Reading an antibody interface on a bacterial cupin protein

An arginine sits in a loop of the target, a bacterial cupin type-2 domain-containing protein, where it meets both variable domains of an antibody Fv. Around it lie hydrophobic side chains, charged strand residues and a second loop carrying a glutamate and a histidine.

The target sequence is: MDVRSIQDKAPALEHEGTVAVWWLVEPREMKAVTEGGFLELVSEFEVQGGSAVNPHHHPTHEFYYVTSGRGIMVIEDEERLIVPGDLVHIPPNAVHSLKPISEHAGIHCFCFAVAVKGAGPVDYTSH

The starting Fv is: VH: QVQLVQSGAEVKKPGASVKVSCKAFGYVESIKLIHWVRQAPGQGLEWVGWILRSSGDTNYAQKFQGRVTMTRDTSISTAYMELSRLRSDDTAVYYCAREDSSATGFDIWGQGTMVTVSS VL: DIQMTQSPSSVSASVGDRVTIACRASESIDGWLNWYQQRPGKAPQLLIYAADKLHSGVPSRFSGSGSGTDFTLTINSLQPEDFATYYCQQNYGRTSTFGGGTKLEIK

Here is the predicted structure of the unmutated complex.
């Protein structure tokens, strides 16, 4: 599982040291893996305590950035705690699920996906 | 319905290591994270780290990086904390605690294990 | 690591009094703050989670409030069993931090 966190790195100082930037995905890092893809979607979602994003998959590079709350992220056979500031990369067709760690408090994510060139239509309502 | 029972008190010399156990009883499947917290005599609570029961993934407070190792044996529902290169200021009661699956707080605590480090 | 500053370090009060304990985080933790009570020789007990939610079995005279960086525990109409030490704790990110504690003593 590819989980990237601002808690695991020092920021780069840009603009003559006046701007701190935490690069979670470096410029051009994704160029080879997109193969001419396009931005599929951008969203924000919340999984309430006691609920889940059930196991599912789609042919996109999908990213969850945790804005609030804590959860257990599963991608294939890997399981990790994810927390605010984490960016989770979900590869194409990897089976994944997300559940808040608490039954009373949820997890909020900013989400975006990059379509893979030549992949068919994606149904995001099936989970 | 969950209980955490810790190993007995330990007396150690400086430079030694100690390994404290924390055995879970009851509905142990509800346990996701086990935290370790210590308290020196007359002092406040100090977070040491956590272990994710399912994967063995860990995270430690910066102060303990390189000296602490947390493990678990899921076959006997037991978590462990090992602290090496002991110093006199490591003298404390060491607690294990469950992060509640229904809340973000630590709702179930072990009874504590006194570790005394003296020459 | 996020620093938690708790004040006051001790309070003297009488049965029936109202007591307020403050906790400040060095950076925003949203509402991911917990309060614990610890009696001498005992493990801590969870009182309040998520800043303002009572843990099961906790008397309603306890309440919590705050968000972001500033948080408060309030005990209305103190009882004899409330004389203990109180700790705040952030559990926002990957690490956790406790406040220094507030000892509540009988006047």

Nothing here is measured in a lab: the structures are predicted, and each effect is judged by the model's score for the interface. Binder residues are marked VH or VL, and all others belong to the target. Numbering runs sequentially along each chain and follows no antibody scheme.

At the start, that arginine, R70, forms a salt bridge with VH E99 and a hydrogen bond with the backbone of VL N91. VH W50 and VH L52 rest on the strands, while the third heavy-chain loop, CDR-H3, runs alongside E103 and H104. Each round is compared with the baseline, the best design up to that point.

Round 1 makes the change VH S102→R. This CDR-H3 serine lies against E103, and its backbone hydrogen-bonds to H104. The change is predicted to diminish binding sharply and is dropped. The model cannot place the variant reliably, so there are no new contacts to read. Arginine might look like a natural partner for E103, but it may be too large for a spot so close to the target loop.

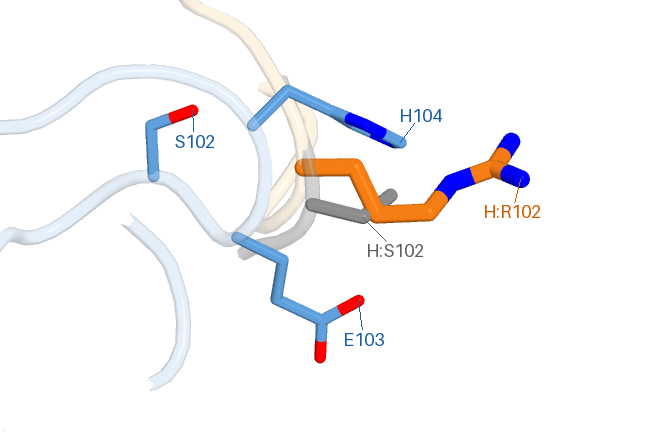
VH S102→R is shown with the old side chain in gray, the new one in orange, and target S102, E103 and H104 in blue. Only one of the repeated predictions is pictured each time, with dashes for its possible hydrogen bonds; the text follows the consensus of the predictions, so the two can differ.

Round 2 tries VH S54→N + VH S102→Y. The first serine, in CDR-H2, hydrogen-bonds to E79, and the second is again the one beside E103 and H104. Predicted affinity is much lower, and the baseline stands. No dependable complex emerges. A bulky tyrosine would fit the idea of limited room at VH 102, though the asparagine could share the blame.

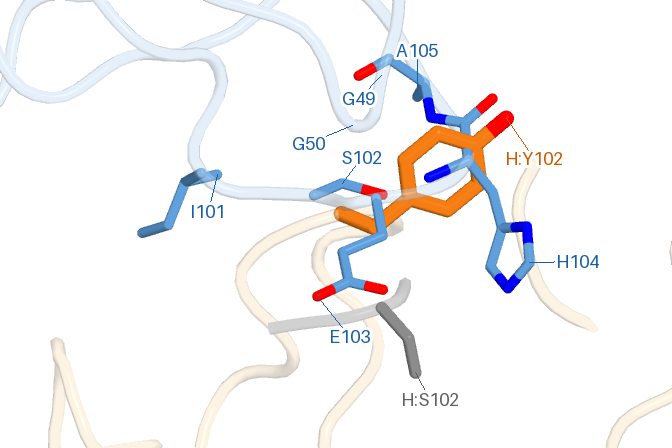
VH S102→Y is overlaid on the earlier pose, near target I101, S102, E103 and H104.

Round 3 combines VH L33→E + VL G93→S. The CDR-H1 leucine sits against L81 and I101, while the CDR-L3 glycine only grazes R70, V83 and P84. The pair is far inferior by the score and is set aside. Its binding geometry is uncertain. Burying a carboxylate among hydrophobic side chains is probably costly, but losing glycine's backbone freedom could also matter.

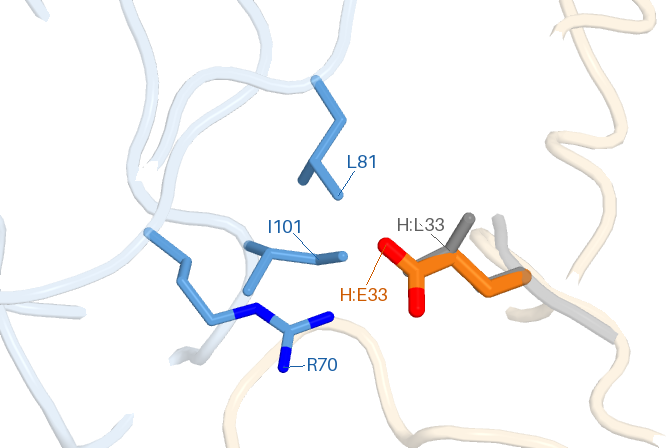
VH L33→E is superimposed on the earlier pose, with target R70, L81 and I101.

Round 4 lengthens an acidic side chain in CDR-H2 with VH D57→E. The aspartate only just reaches R80. The change is expected to enhance affinity and enters the baseline. Glutamate lies along R80, forms a salt bridge with it and hydrogen-bonds to the backbone of L81. Since the charge is the same, the likely gain is reach: an extra methylene brings the carboxylate to its partners.

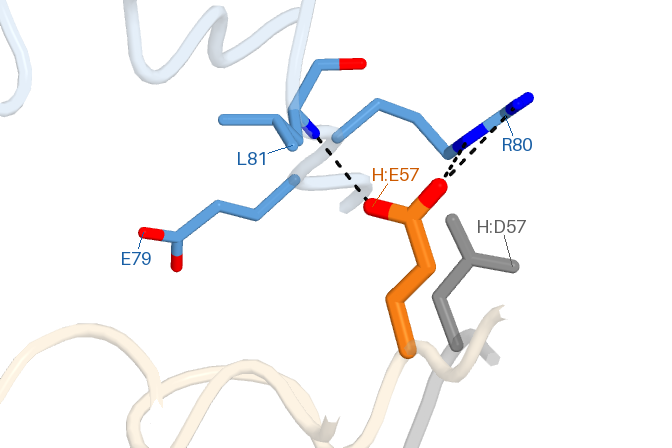
VH D57→E is shown beside target E79, R80 and L81.

Round 5 brings VH K32→L + VL S96→A. The CDR-H1 lysine leans on I101, and the CDR-L3 serine has no lasting contact with the target. Together they are predicted to boost binding, and both are carried forward. Leucine keeps the I101 contact, plausibly as a better hydrophobic match, although neither change is tested alone. Nearby, VH S101 gains a hydrogen bond to E103, the backbone of VH S102 trades target S102 for H104, VL W32 meets R70, and VH L33 eases away from I101.

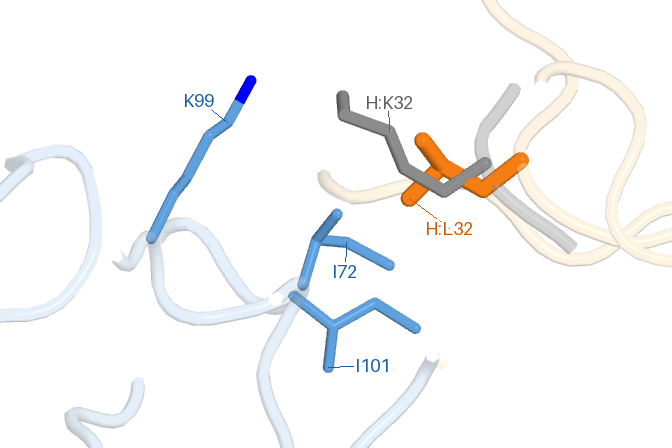
VH K32→L appears with target I72, K99 and I101.

Round 6 tests VH E57→N, replacing the glutamate that pairs with R80 and bonds to the L81 backbone. Predicted affinity is lower, so glutamate stays. Asparagine merely brushes E79, R80 and L81. VH L52 picks up contact with E79, but VL R94 loses its own hydrogen bond to the L81 backbone. A short, neutral amide seems to offer neither the reach nor the charge that R80 favors.

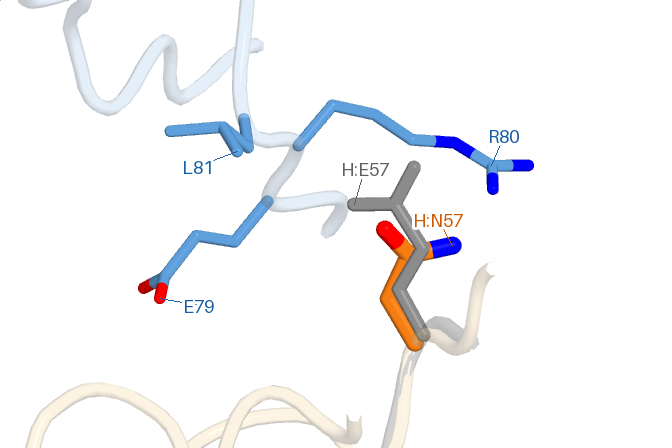
VH E57→N is drawn next to target E79, R80 and L81.

Round 7 removes a charge from CDR-H3 with VH D100→S. The aspartate has no stable partner on the target. The change is predicted to be harmless but brings no gain, and the baseline is retained. Serine finds no partner either, which suggests that this side chain contributes little to the interface.

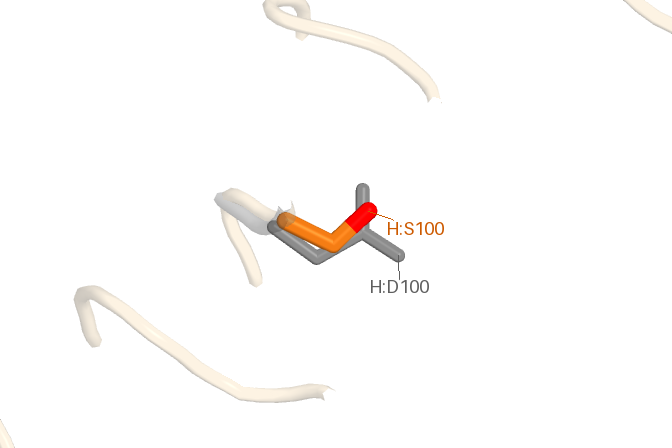
VH D100→S is shown with no target residue close enough to draw.

Round 8 makes VH E57→W, putting an aromatic ring in place of the glutamate that engages R80 and L81. This is expected to reduce affinity greatly and is not kept. Tryptophan does lie against both residues, but the salt bridge and the hydrogen bond are gone. Covering the same surface apparently cannot replace those polar interactions. Of the four residues seen here, only glutamate combines length with negative charge.

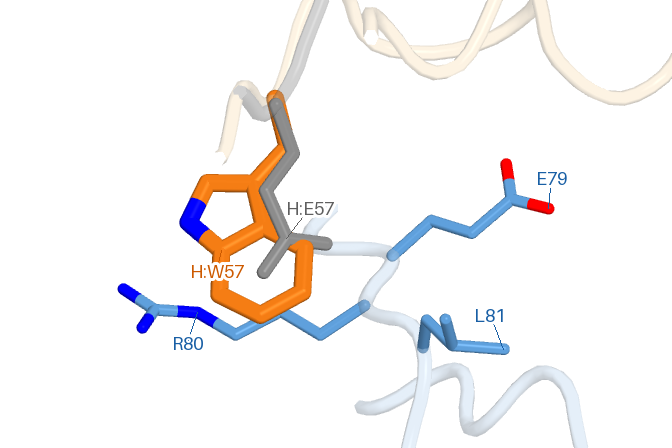
VH E57→W is pictured with target E79, R80 and L81.

Round 9 introduces VH A103→T at a CDR-H3 alanine that makes no consistent target contact. The variant is superior by the score and becomes the baseline. Threonine makes no consistent contact either, while VL W32 shifts from R70 to A105. The contacts do not really explain the gain, though a beta-branched residue might influence the shape of the loop.

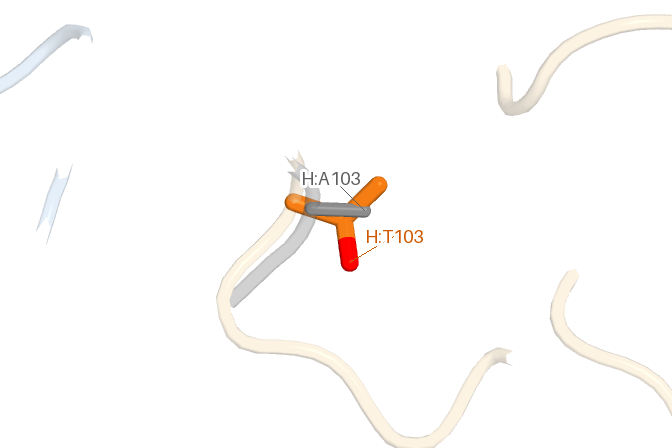
VH A103→T is shown without target residues, as none lies near enough.

Round 10 tries VH L33→R. In the current baseline, this leucine has only glancing contact with R70 and I101. The change is predicted to be very harmful, and leucine remains. The model finds no convincing way to dock the variant. A long cation near R70 could bring both crowding and repulsion. Together with round 3, this hints that the position tolerates neither charge, although only arginine is tested alone.

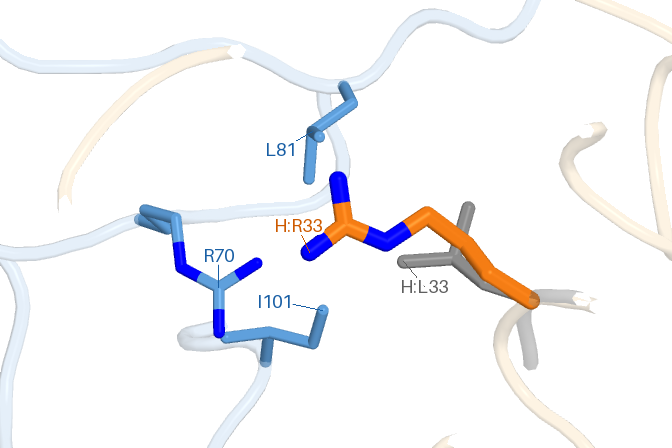
VH L33→R is laid onto the earlier pose, near target R70, L81 and I101.

Round 11 moves to the framework with VL Y49→H, at a tyrosine that rests against H104. Predicted affinity is about the same, and the baseline keeps tyrosine. Histidine does not maintain the contact, so that piece of packing probably adds little.

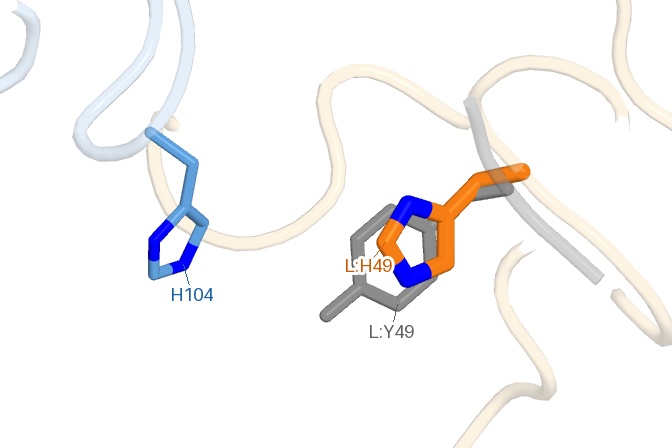
VL Y49→H is shown beside target H104.

Round 12 reverses a charge in CDR-H1 with VH E29→K. The glutamate has no persistent contact with the target. The variant is roughly equal by the score and is not adopted. Lysine also stays unengaged, so the position presumably lies too far from the site for its charge to count.

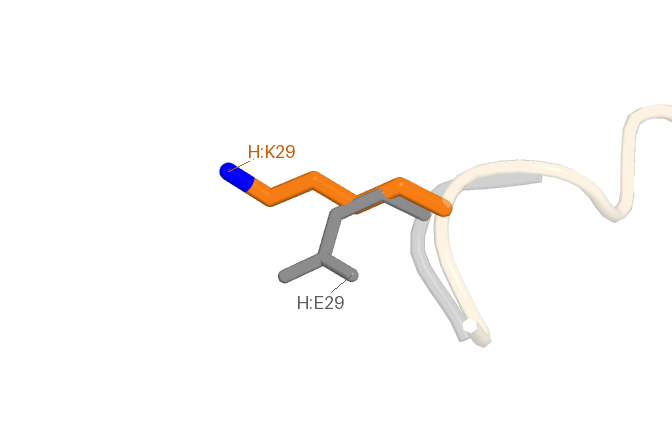
VH E29→K appears with no target residue in drawing range.

Round 13 pairs VH L32→I + VH S55→R. The leucine contacts I101, while the CDR-H2 serine sits against E79 and hydrogen-bonds to its backbone. The pair is expected to leave affinity essentially unchanged, and neither is kept. Isoleucine still meets I101, and arginine lies against E79 without the hydrogen bond or a salt bridge. VH L52 moves from I72 to E79, and VL W32 regains R70. Both changes may be neutral, or their effects may cancel.

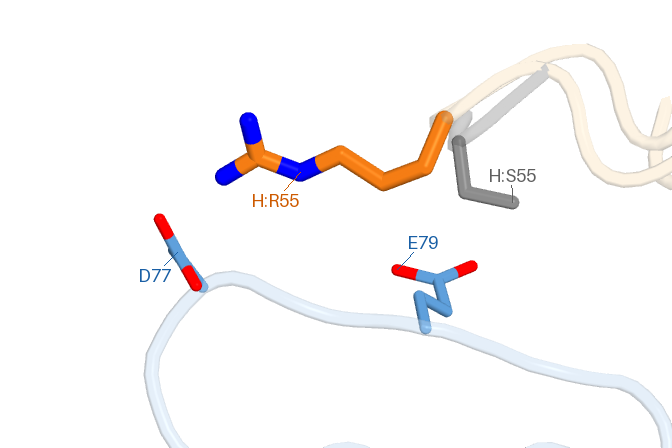
VH S55→R is shown near target D77 and E79, with the old binder overlaid on the new pose.

Round 14 makes VH E99→A + VL W32→H. The CDR-H3 glutamate holds the salt bridge to R70, and the CDR-L1 tryptophan covers G69 and A105. The combination is predicted to diminish binding severely and is discarded. Neither new residue keeps a hold on the target, although the backbone of VL G93 gains a hydrogen bond to R70. Depriving R70 of its counter-charge is a plausible cause, but the smaller ring may contribute too.

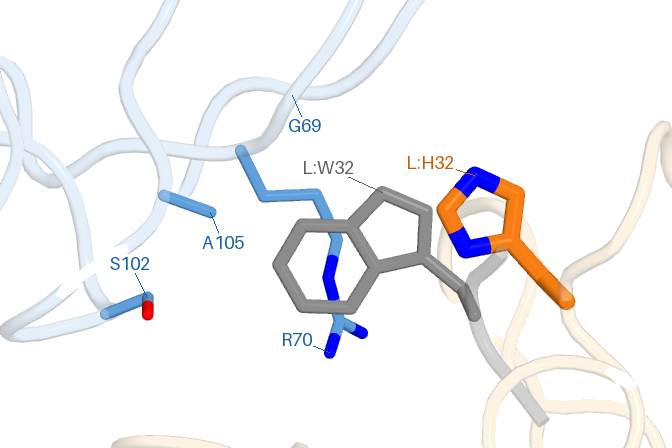
VL W32→H is drawn with target G69, R70, S102 and A105.

Round 15 tests VH S102→D, at a serine that by now only skims E103 and H104. The change is predicted to be harmless, with no advantage, so serine stays. Aspartate hydrogen-bonds to H104 but also puts its negative charge near E103, and the two effects may offset each other. Its small size fits the earlier suggestion of limited room, though the baseline has changed since those rounds.

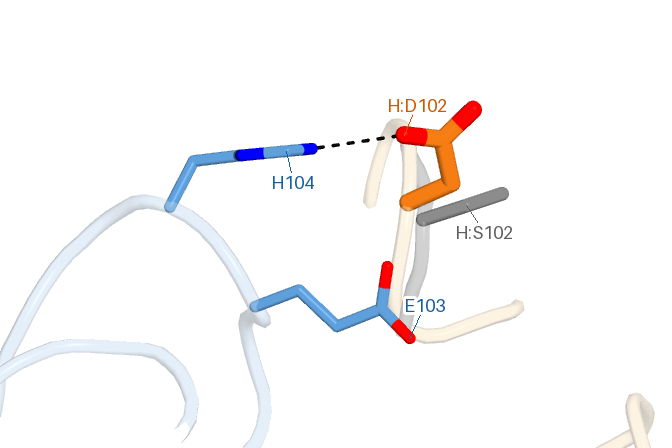
VH S102→D is shown next to target E103 and H104.

Round 16 exchanges aromatic rings with VL W32→Y, again at the tryptophan over G69 and A105. The variant is comparable by the score, and the baseline holds. Tyrosine makes only faint contact with G69, A105 and G106, and VL N91 no longer presses against R70. Close packing by this ring thus seems dispensable. That points toward the lost salt bridge in round 14, without proving it, since histidine may behave differently from tyrosine.

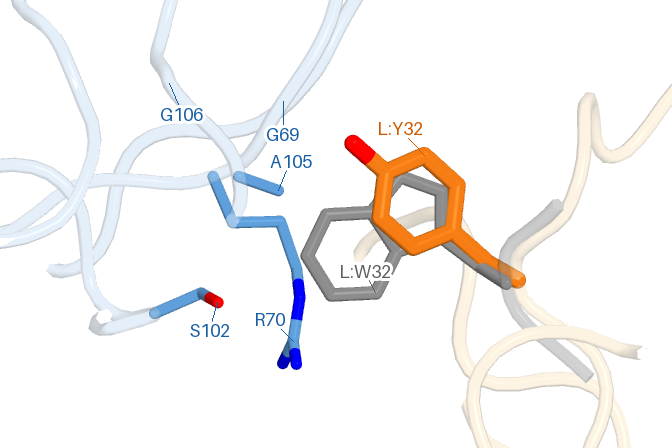
VL W32→Y appears among target G69, R70, A105 and G106.

Round 17 makes VL R94→M in CDR-L3. The arginine forms a salt bridge with D86, lies against V83 and hydrogen-bonds to the L81 backbone, but it also sits near the like charge of R80. Predicted affinity is far lower, and arginine is retained. The variant has no trustworthy modelled arrangement. Methionine can mimic arginine's nonpolar stem but not its charged head, so the polar interactions probably outweigh any repulsion from R80.

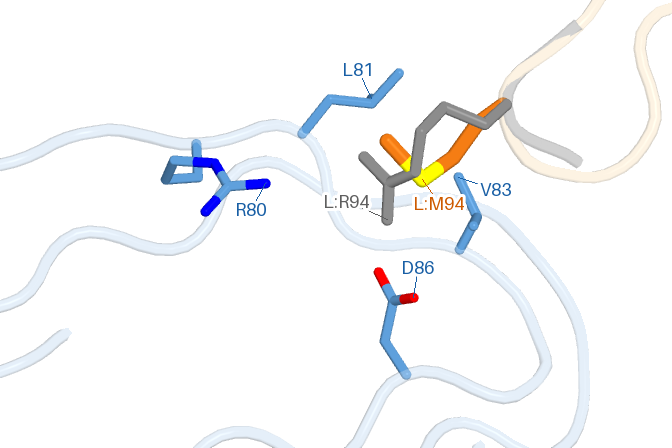
VL R94→M is placed on the earlier pose, with target R80, L81, V83 and D86.

The best design overall is the baseline set in round 9, carrying VH K32→L + VH D57→E + VH A103→T + VL S96→A. It is far superior to the start by the score, and its interface is predicted with moderate confidence.

Its sequence is: VH: QVQLVQSGAEVKKPGASVKVSCKAFGYVESILLIHWVRQAPGQGLEWVGWILRSSGETNYAQKFQGRVTMTRDTSISTAYMELSRLRSDDTAVYYCAREDSSTTGFDIWGQGTMVTVSS VL: DIQMTQSPSSVSASVGDRVTIACRASESIDGWLNWYQQRPGKAPQLLIYAADKLHSGVPSRFSGSGSGTDFTLTINSLQPEDFATYYCQQNYGRTATFGGGTKLEIK

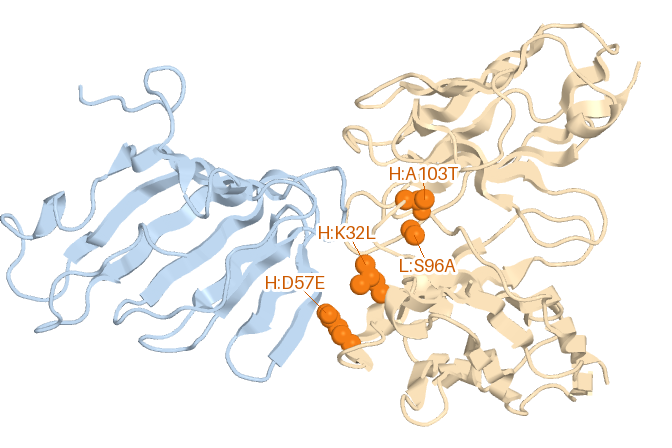
The whole final complex is shown with the target in pale blue, the binder in pale orange, and side chains that differ from the start as orange spheres.

The predictions favor a binder that answers this target's charges with side chains long enough to reach them. That means glutamate at VH 57 for R80, arginine at VL 94 for D86 and, on less direct evidence, glutamate at VH 99 for R70. The first two also hydrogen-bond to the L81 backbone.

Around these, the favored design sets a hydrophobic residue at VH 32 against I101, VH W50 against L81, VH L52 against I72 and VL Y92 against P84. Serines at VH 54, 55 and 101 supply hydrogen bonds to E79 and E103. Threonine is preferred to alanine at VH 103 for reasons that remain unclear, and either tryptophan or tyrosine serves at VL 32.

The predictions argue against bulk at VH 102, charge at VH 33, short or neutral side chains at VH 57, and removing the charge at VL 94. VH 29, VH 100 and VL 49 each tolerate the substitution tried, which makes them reasonable places to vary the sequence.